A nanobody against the Replication-relaxation protein of Bacillales

The starting design is a 122-residue nanobody that rests all three of its binding loops (CDRs) on the Replication-relaxation protein from Bacillales. Every structure and binding effect described here is computed, and none is measured.

Target sequence: MNINMKDKKREEAILLSLRRCDYLTREQLQKMHNLGQTRNAQRILYSMSEYVSSFTDEKKKIYYLNAEGRERVQAEKVRKKTAMVTHYLMRNDLFIIKGRPSTWENEVKIELPGTKTSIIADAAYTFNKIHCFVEVDYKQSMRKNAAKIKKYQQLSTINPQFNLIWVTTTHYRKNKIESLCAELNYKAYLWEDLK

Starting nanobody: EVQLVESGGGVVQPGGSLRLSCAASGFTISSYHMYWYRQAAGIERELIASIFTDGRTHYVDSVKGRFTISRDNSENTMYLQMNSLRAEDTGLYYCASLDEDTFRVSGETFYWGQGTLVTVSS

Backbone model:
């Protein structure tokens, strides 16, 4: 295999990962791609600055597609640099630990059949023909979480064949979410356990 | 072509019983979640009973203990046994079906029957 083709394939794969995931840390990109050790991964990512921009958040360098990168991989969604970055990083850690399922989609609308009510899940994927819906809790009000879980409870009266997966940050929040999900098929993770 | 045809509606006295049937064609009901909805005059349709592909059922509180949803896969037919009928049970009863895989944003997998009228009056 030509070395230049291997580099171009890796570059393309990194750009496609950023298109799918919106924001990724260097560590996340290392888990997803063959980037070697930290210094080598930093050099590779710096070499892609024509397509990839970065910023620092809480002492971590966060990578995302710039305008040229979005054009190259036909990404239409433009993300603001916002407090939502941690939310996306949490979602992406789950994506990585679940083995990057090919069916994974972000921001999935779920229509409740026979009603006008809908849910926007942070992500969804299929495992063994069962739908898994992903919800990320980063500093959201527990009232908003409870309201969303109520919609999943309503969904379960129409179609119970799904798993609801939560990712949250503290044992206190995890316990609250688990209590609210008691009637559902659920799994709640602490983000620190997914890193 | 998918079709759901309800039958068994009629006029009955309070405290009486009726058995509704929903005959399905164009699909196998064992692969679909099946439902009964009810619509009283001037009110939106409401889900009253569900039977899922794995056999589990769900009922709204107002009919629980009085109504029983069931199906016969060999006849491709779903039933609603309605006991202890009340005046407030009067309405148009619809069967409905949903492909068990339907959580997608754009799917036209929820099918409706035409309805069968149940009137509970003395």
């Amino acid at each position: 295999m030509n070395i230049n083709m291997k580099d171009k394939k890796r570059e393309e794969a990194i750009l496609l990962s950023l298109r799918r995931c919106d924001y990724l840390t260097r560590e996340q990109l290392q888990k997803m791609h063959n980037l070697g050790q930290t210094r080598n991964a930093q050099r590779i990512l710096y070499s892609m600055s024509e397509y990839v921009s970065s910023f620092t958040d809480e002492k971590k360098k966060i990578y995302y597609l710039n305008a040229e990168g979005r054009e190259r991989v036909q990404a239409e969604k433009v993300r603001k640099k916002t407090a939502m970055v941690t939310h996306y990083l949490m979602r992406n850690d789950l994506f990585i630990i679940k083995g990057r399922p090919s069916t994974w989609e972000n921001e999935v609308k779920i229509e409740l059949p026979g009603t006008k009510t809908s849910i926007i899940a942070d992500a969804a994927y299929t495992f063994n023909k069962i739908h898994c819906f992903v919800e990320v809790d980063y500093k959201q009000s527990m009232r908003k979480n409870a309201a969303k879980i109520k919609k999943y409870q309503q969904l379960s009266t129409i179609n119970p064949q799904f798993n609801l997966i939560w990712v949250t940050t503290t044992h206190y929040r995890k316990n609250k979410i688990e209590s609210l999900c008691a009637e559902l098929n659920y799994k709640a993770y602490l983000w620190e356990d997914l890193k | 072509e998918v079709q759901l045809v309800e039958s068994g509606g009629g006029v009955v006295q309070p405290g009486g019983s009726l058995r509704l049937s929903c005959a399905a064609s164009g699909f196998t009901i064992s692969s679909y979640h099946m439902y009964w909805y009810r619509q009283a005059a001037g009110i939106e349709r409401e889900l009253i009973a569900s039977i899922f592909t794995d056999g589990r059922t769900h009922y709204v509180d107002s009919v629980k203990g009085r109504f029983t949803i069931s199906r016969d896969n060999s006849e491709n037919t779903m039933y609603l046994q309605m006991n202890s009928l009340r005046a407030e049970d009067t309405g148009l009863y619809y069967c409905a079906s949903l492909d068990e895989d339907t959580f997608r944003v754009s799917g036209e997998t929820f099918y409706w029957g035409q309805g069968t009228l149940v009137t509970v009056s003395s």

Numbering runs sequentially along each chain, without an antibody scheme. The binder's CDR1 and CDR2 gather around the target's Thr157 to Gln161, where a helix runs into a loop. CDR3 reaches the target's strand residues His131 and Phe133 and its loop residue Pro113. Each mutant is made from, and compared with, the best design so far, called the incumbent.

What does His33→Gln do in CDR1? It is expected to reduce affinity greatly. The histidine lies against the target's Asn159 and hydrogen-bonds to it, whereas the mutant cannot be placed reliably. Glutamine also forms hydrogen bonds, so the ring's shape may be what is missed.

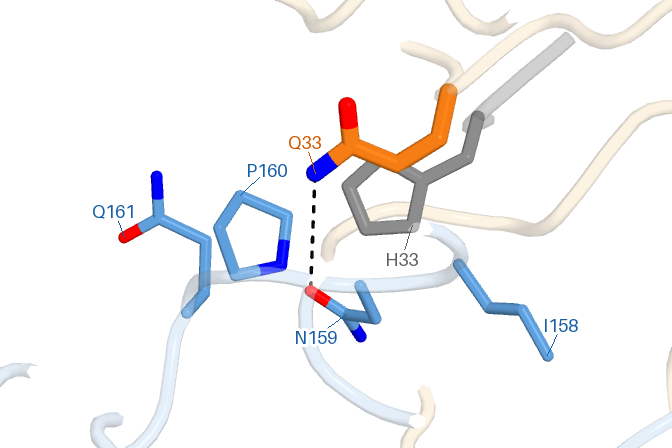
His33→Gln near the target's Ile158 to Gln161, with the old side chain gray, the new one orange and target residues blue. In every panel, a dashed line is a polar contact in that particular model; the text goes by what most predictions agree on, which may be fewer bonds.

How does Tyr35→Trp fare in the same loop? Reduced affinity is expected. Tyrosine touches the target's Ile158 and hydrogen-bonds to its backbone. Tryptophan is bulkier and lacks the hydroxyl, which may explain why no dependable binding arrangement emerges.

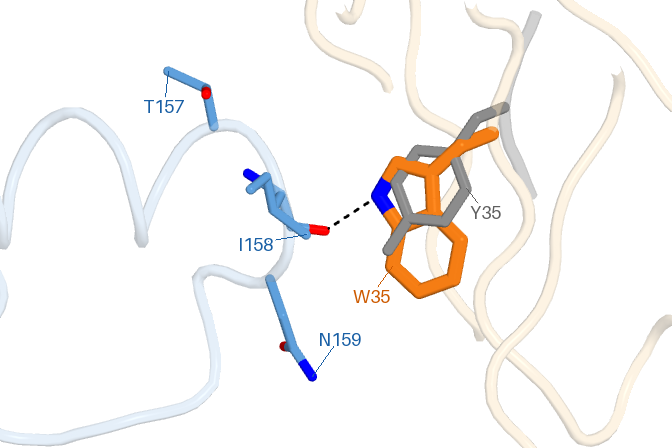
Tyr35→Trp beside the target's Thr157, Ile158 and Asn159.

What follows from Asp54→Tyr in CDR2? This mutation is expected to reduce affinity. The aspartate only grazes the target's Gln161 and the mutant's placement is uncertain, so the contacts offer no explanation.

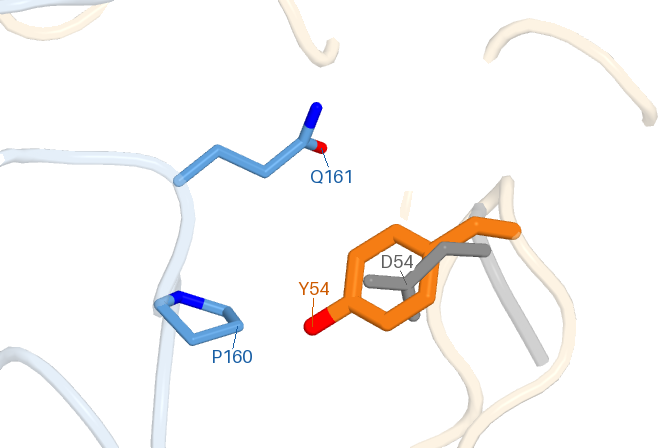
Asp54→Tyr near the target's Pro160 and Gln161.

What happens with Gly107→Asp in CDR3? It is expected to enhance affinity greatly, and the mutant becomes the incumbent. Glycine makes no lasting contact, while aspartate rests on the target's Pro113. The binder's Tyr37 and Val105 also meet that proline, and Val105 forms a backbone-to-backbone hydrogen bond with the target's Glu111, although binder Phe103 leaves target Leu155 and Asn159. Replacing a flexible glycine plausibly steadies the loop along the target's strand.

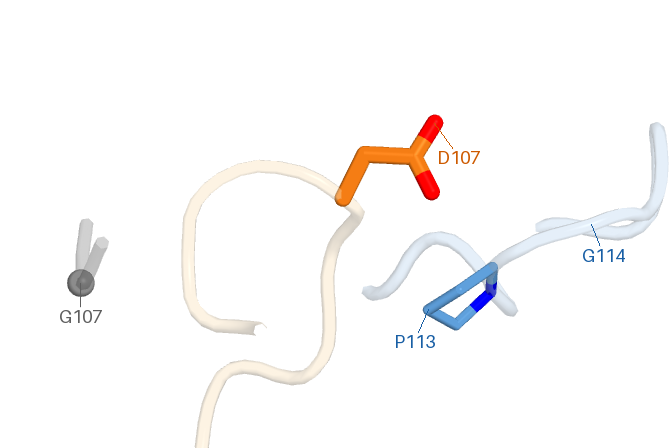
Gly107→Asp by the target's Pro113 and Gly114, with the old binder laid onto the new pose.

What about Leu98→Ser, also in CDR3? Affinity is expected to fall. Leucine just brushes the target's Asn159 in the incumbent, and serine finds no stable partner. Farther along, binder Arg104 loses its salt bridge to target Glu105, and binder Val105 its backbone bond to target Glu111. Despite some new contacts elsewhere, this suggests that leucine supports the loop's shape.

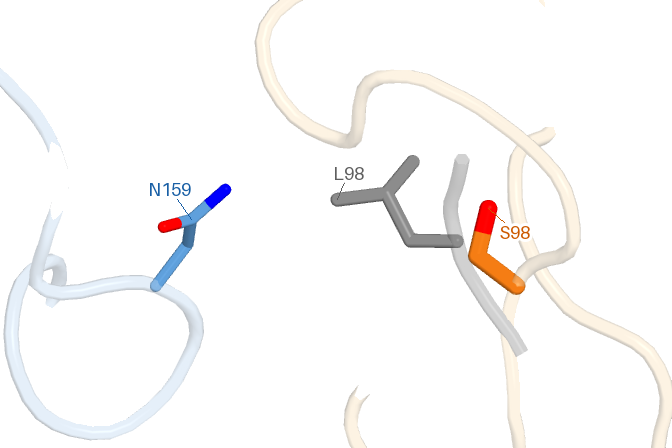
Leu98→Ser near the target's Asn159.

How does Asp101→Ser in CDR3 compare? Predicted affinity stays about the same, and the incumbent stands. Aspartate scarcely reaches the target's His131, while serine bonds to it through the binder's backbone. Neither that bond nor those gained elsewhere bring a clear advantage.

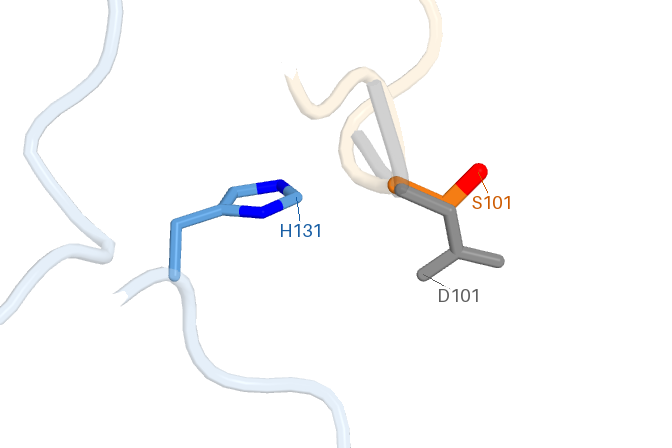
Asp101→Ser beside the target's His131.

And Asp101→Leu? Little change in affinity is expected, so aspartate stays. Leucine makes the same backbone bond and also leans on the target's Lys129. With acidic, small polar and hydrophobic residues faring alike, this side chain seems to matter little.

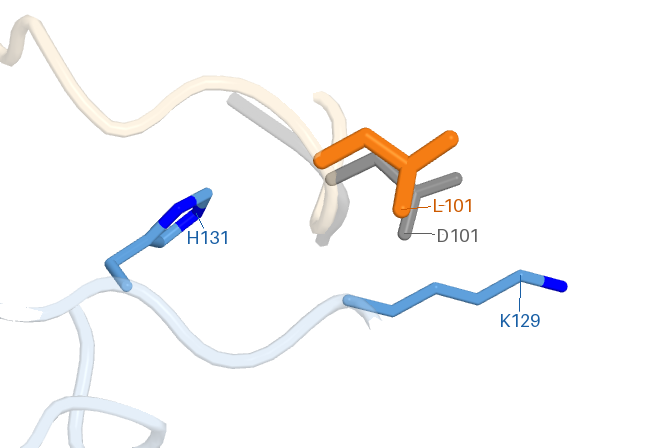
Asp101→Leu with the target's Lys129 and His131.

What is the effect of Val105→Phe in CDR3? It is expected to reduce affinity. The backbone bond to the target's Glu111 and the contact with its Leu155 survive, but the ring trades the target's Pro113 for Ile110, Phe133 and Asn159. Binder Trp112 also loses Pro113, so enclosing the proline may be worth more than the wider reach.

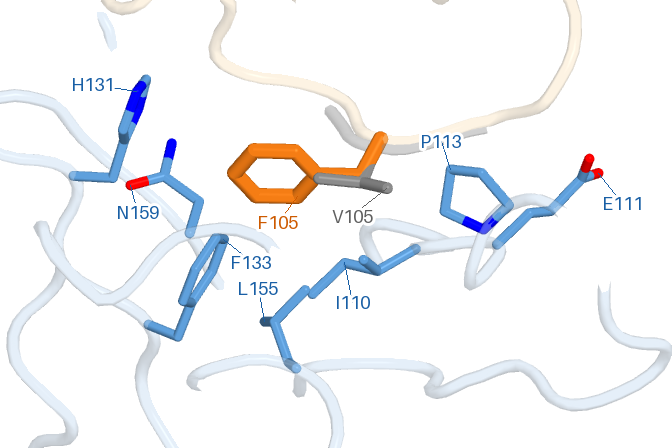
Val105→Phe among the target's Ile110, Glu111, Pro113, Phe133, Leu155 and Asn159.

Back in CDR1, what does His33→Glu do? A large reduction in affinity is expected. The incumbent's histidine sits against the target's Asn159 and Gln161, while the mutant has no trustworthy placement. Neutral glutamine also fares badly, which points to loss of the ring more than to the added charge.

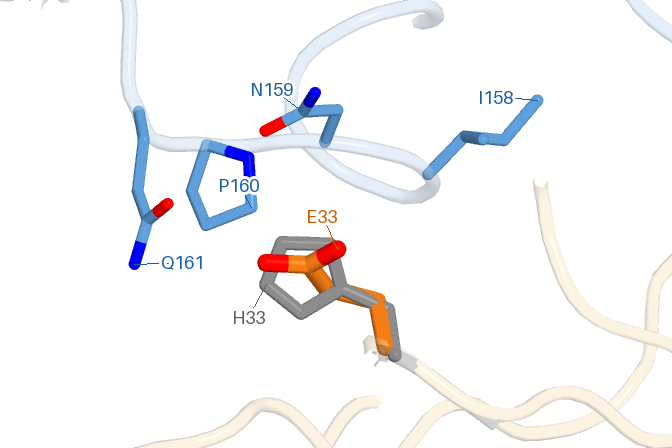
His33→Glu near the target's Ile158 to Gln161, with the mutant laid onto the earlier design's pose.

How does Asp107→Ile turn out? The mutation is expected to reduce affinity. Although hydrophobic, isoleucine only skims the target's Pro113, where aspartate sits closely. Its branched shape may fit this spot poorly.

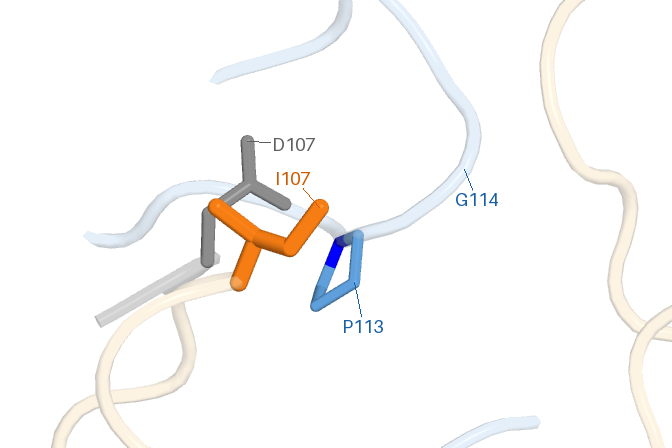
Asp107→Ile beside the target's Pro113 and Gly114.

What comes of Phe103→Leu in CDR3? Enhanced affinity is expected, and the mutation joins Asp107 in the incumbent. Phenylalanine touches the target's His131 and Phe133; leucine keeps both and adds the target's Val108 and Ala124. The smaller, nonplanar side chain probably settles better among these largely hydrophobic strand residues.

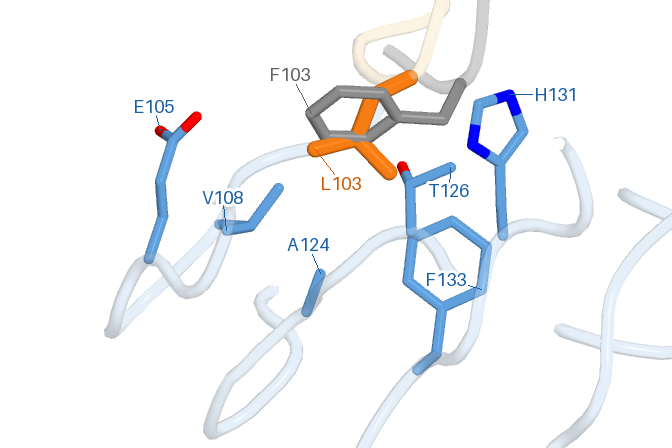
Phe103→Leu among the target's Val108, Ala124, His131 and Phe133.

What does Arg56→Asn do in CDR2? It is expected to reduce affinity. Arginine's long side chain lies on the target's Pro160, and asparagine seems too short to replace it. Among other shifts, binder Thr53 loses its hydrogen bond to target Gln161.

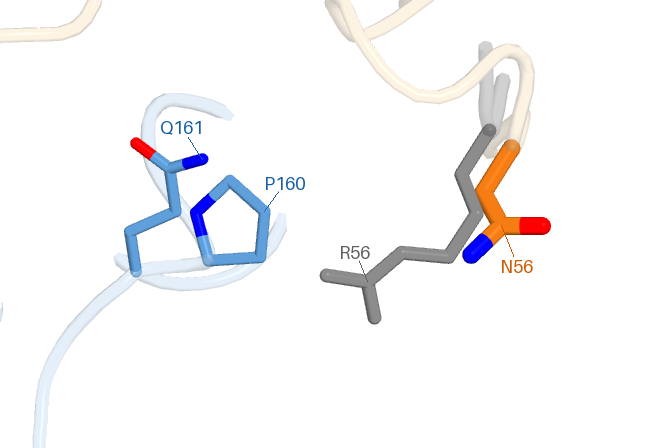
Arg56→Asn near the target's Pro160 and Gln161.

How does Asp107→Ala compare? Affinity is expected to hold roughly level, leaving the incumbent in place. Alanine makes only glancing contact with the target's Glu111 and Pro113, and binder Val105 loses some packing. Aspartate's charge therefore appears dispensable.

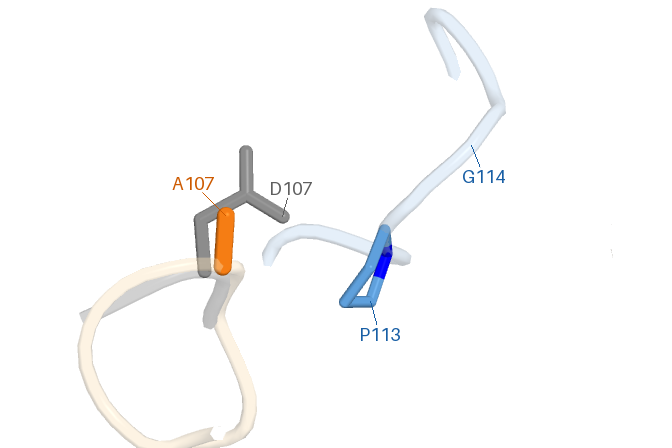
Asp107→Ala beside the target's Pro113 and Gly114.

What about Asp107→Leu? This is expected to reduce affinity sharply. Leucine hardly meets the target's Pro113, and binder Trp112 loses its contact there too. Since alanine's light touch is tolerated, leucine may be disturbing its neighbors, though the contacts do not fully explain so large an effect.

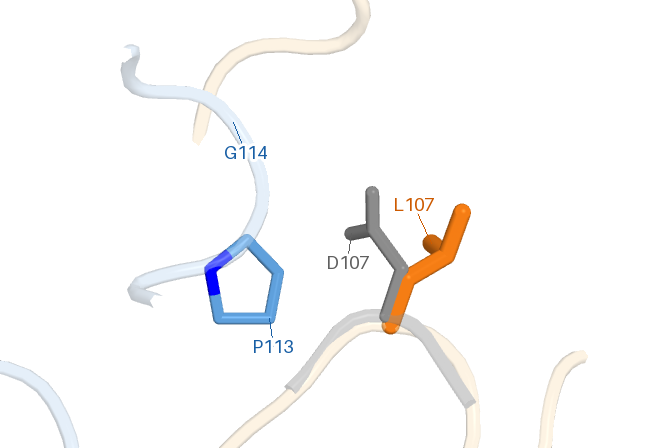
Asp107→Leu near the target's Pro113 and Gly114.

And Asp107→Tyr? No appreciable change in affinity is expected, and aspartate is retained. Tyrosine preserves the contact with the target's Pro113, as flat aromatic rings often do against proline. Size alone thus seems not to account for the isoleucine and leucine results.

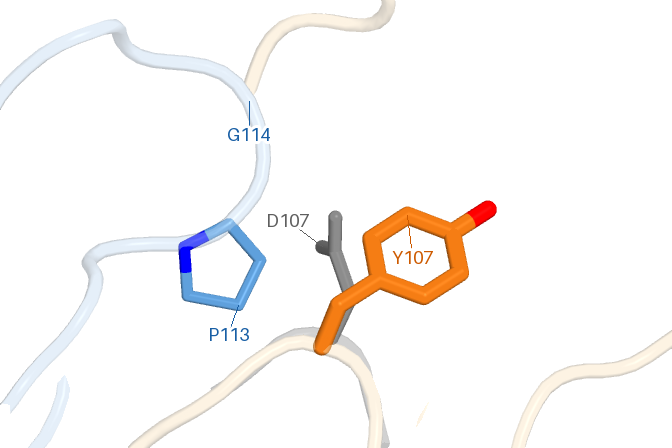
Asp107→Tyr with the target's Pro113 and Gly114.

What follows from Phe52→Arg in CDR2? Affinity is expected to drop steeply. Phenylalanine covers the target's Thr157, Ile158 and Pro160. Arginine keeps only the proline and adds hydrogen bonds to the target's Asn159 and Gln161, while binder His33 loses its hold on Asn159. The new polar bonds apparently cannot repay the lost packing and histidine contact.

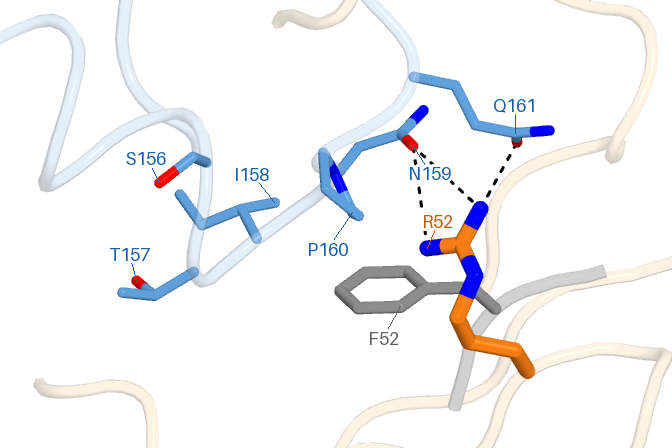
Phe52→Arg along the target's Ser156 to Gln161.

How does His58→Tyr fare in CDR2? It is expected to enhance affinity, making this mutant the incumbent. Both rings rest on the target's Thr157, and tyrosine may cover it better. The binder also gains a hydrogen bond from Asp54 to target Gln161 and contact between Val105 and target Ile110, but gives up others, including Glu44's salt bridge to target Lys116, so the cause is unclear.

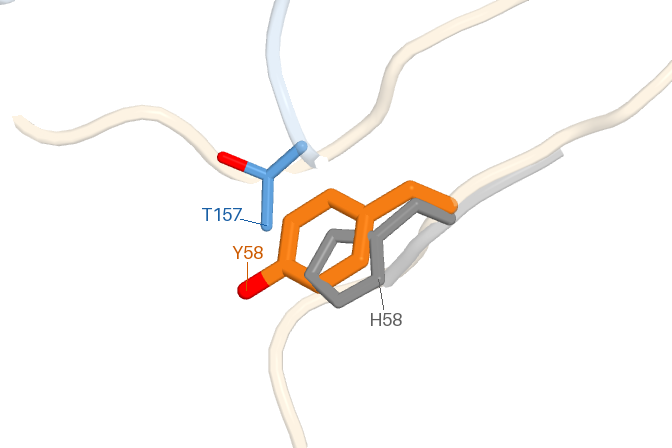
His58→Tyr beside the target's Thr157.

The best design overall carries Gly107→Asp, Phe103→Leu and His58→Tyr. Its interface is modelled with confidence, and its predicted affinity is far above that of the start.

Final nanobody: EVQLVESGGGVVQPGGSLRLSCAASGFTISSYHMYWYRQAAGIERELIASIFTDGRTYYVDSVKGRFTISRDNSENTMYLQMNSLRAEDTGLYYCASLDEDTLRVSDETFYWGQGTLVTVSS

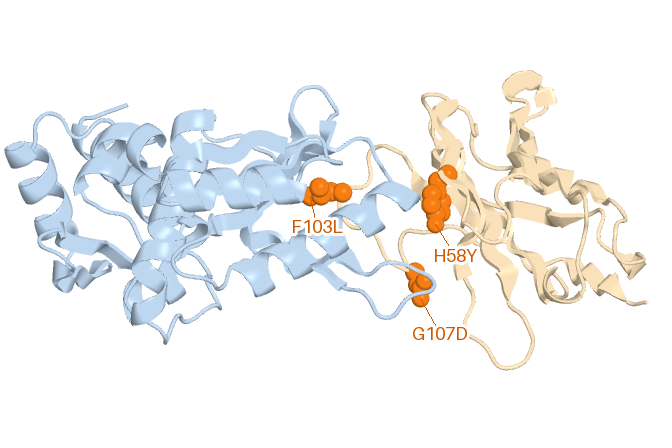
The whole final complex, with the target pale blue, the binder pale orange and side chains that differ from the start as orange spheres.

Along the target's Thr157 to Gln161, the predictions favor fitted rings supported by hydrogen bonds. In the binder, that means His33 against the target's Asn159, Tyr35 at its Ile158, Tyr58 on its Thr157, and Phe52 spanning the stretch, with the long Arg56 reaching the target's Pro160. They disfavor trading the rings at binder positions 33 and 52 for the flexible polar side chains tried, enlarging Tyr35 or Asp54, and shortening Arg56.

Across the target's strands and Pro113 loop, the predictions favor modest hydrophobic side chains in CDR3: Leu103 among the strand residues, Val105 beside the proline with its backbone paired to the target's Glu111, and Leu98 as a likely support. Binder position 101 is permissive, and position 107 does about equally well with aspartate, alanine or tyrosine. The choices to avoid in this loop are glycine, isoleucine or leucine at 107, phenylalanine at 105 and serine at 98.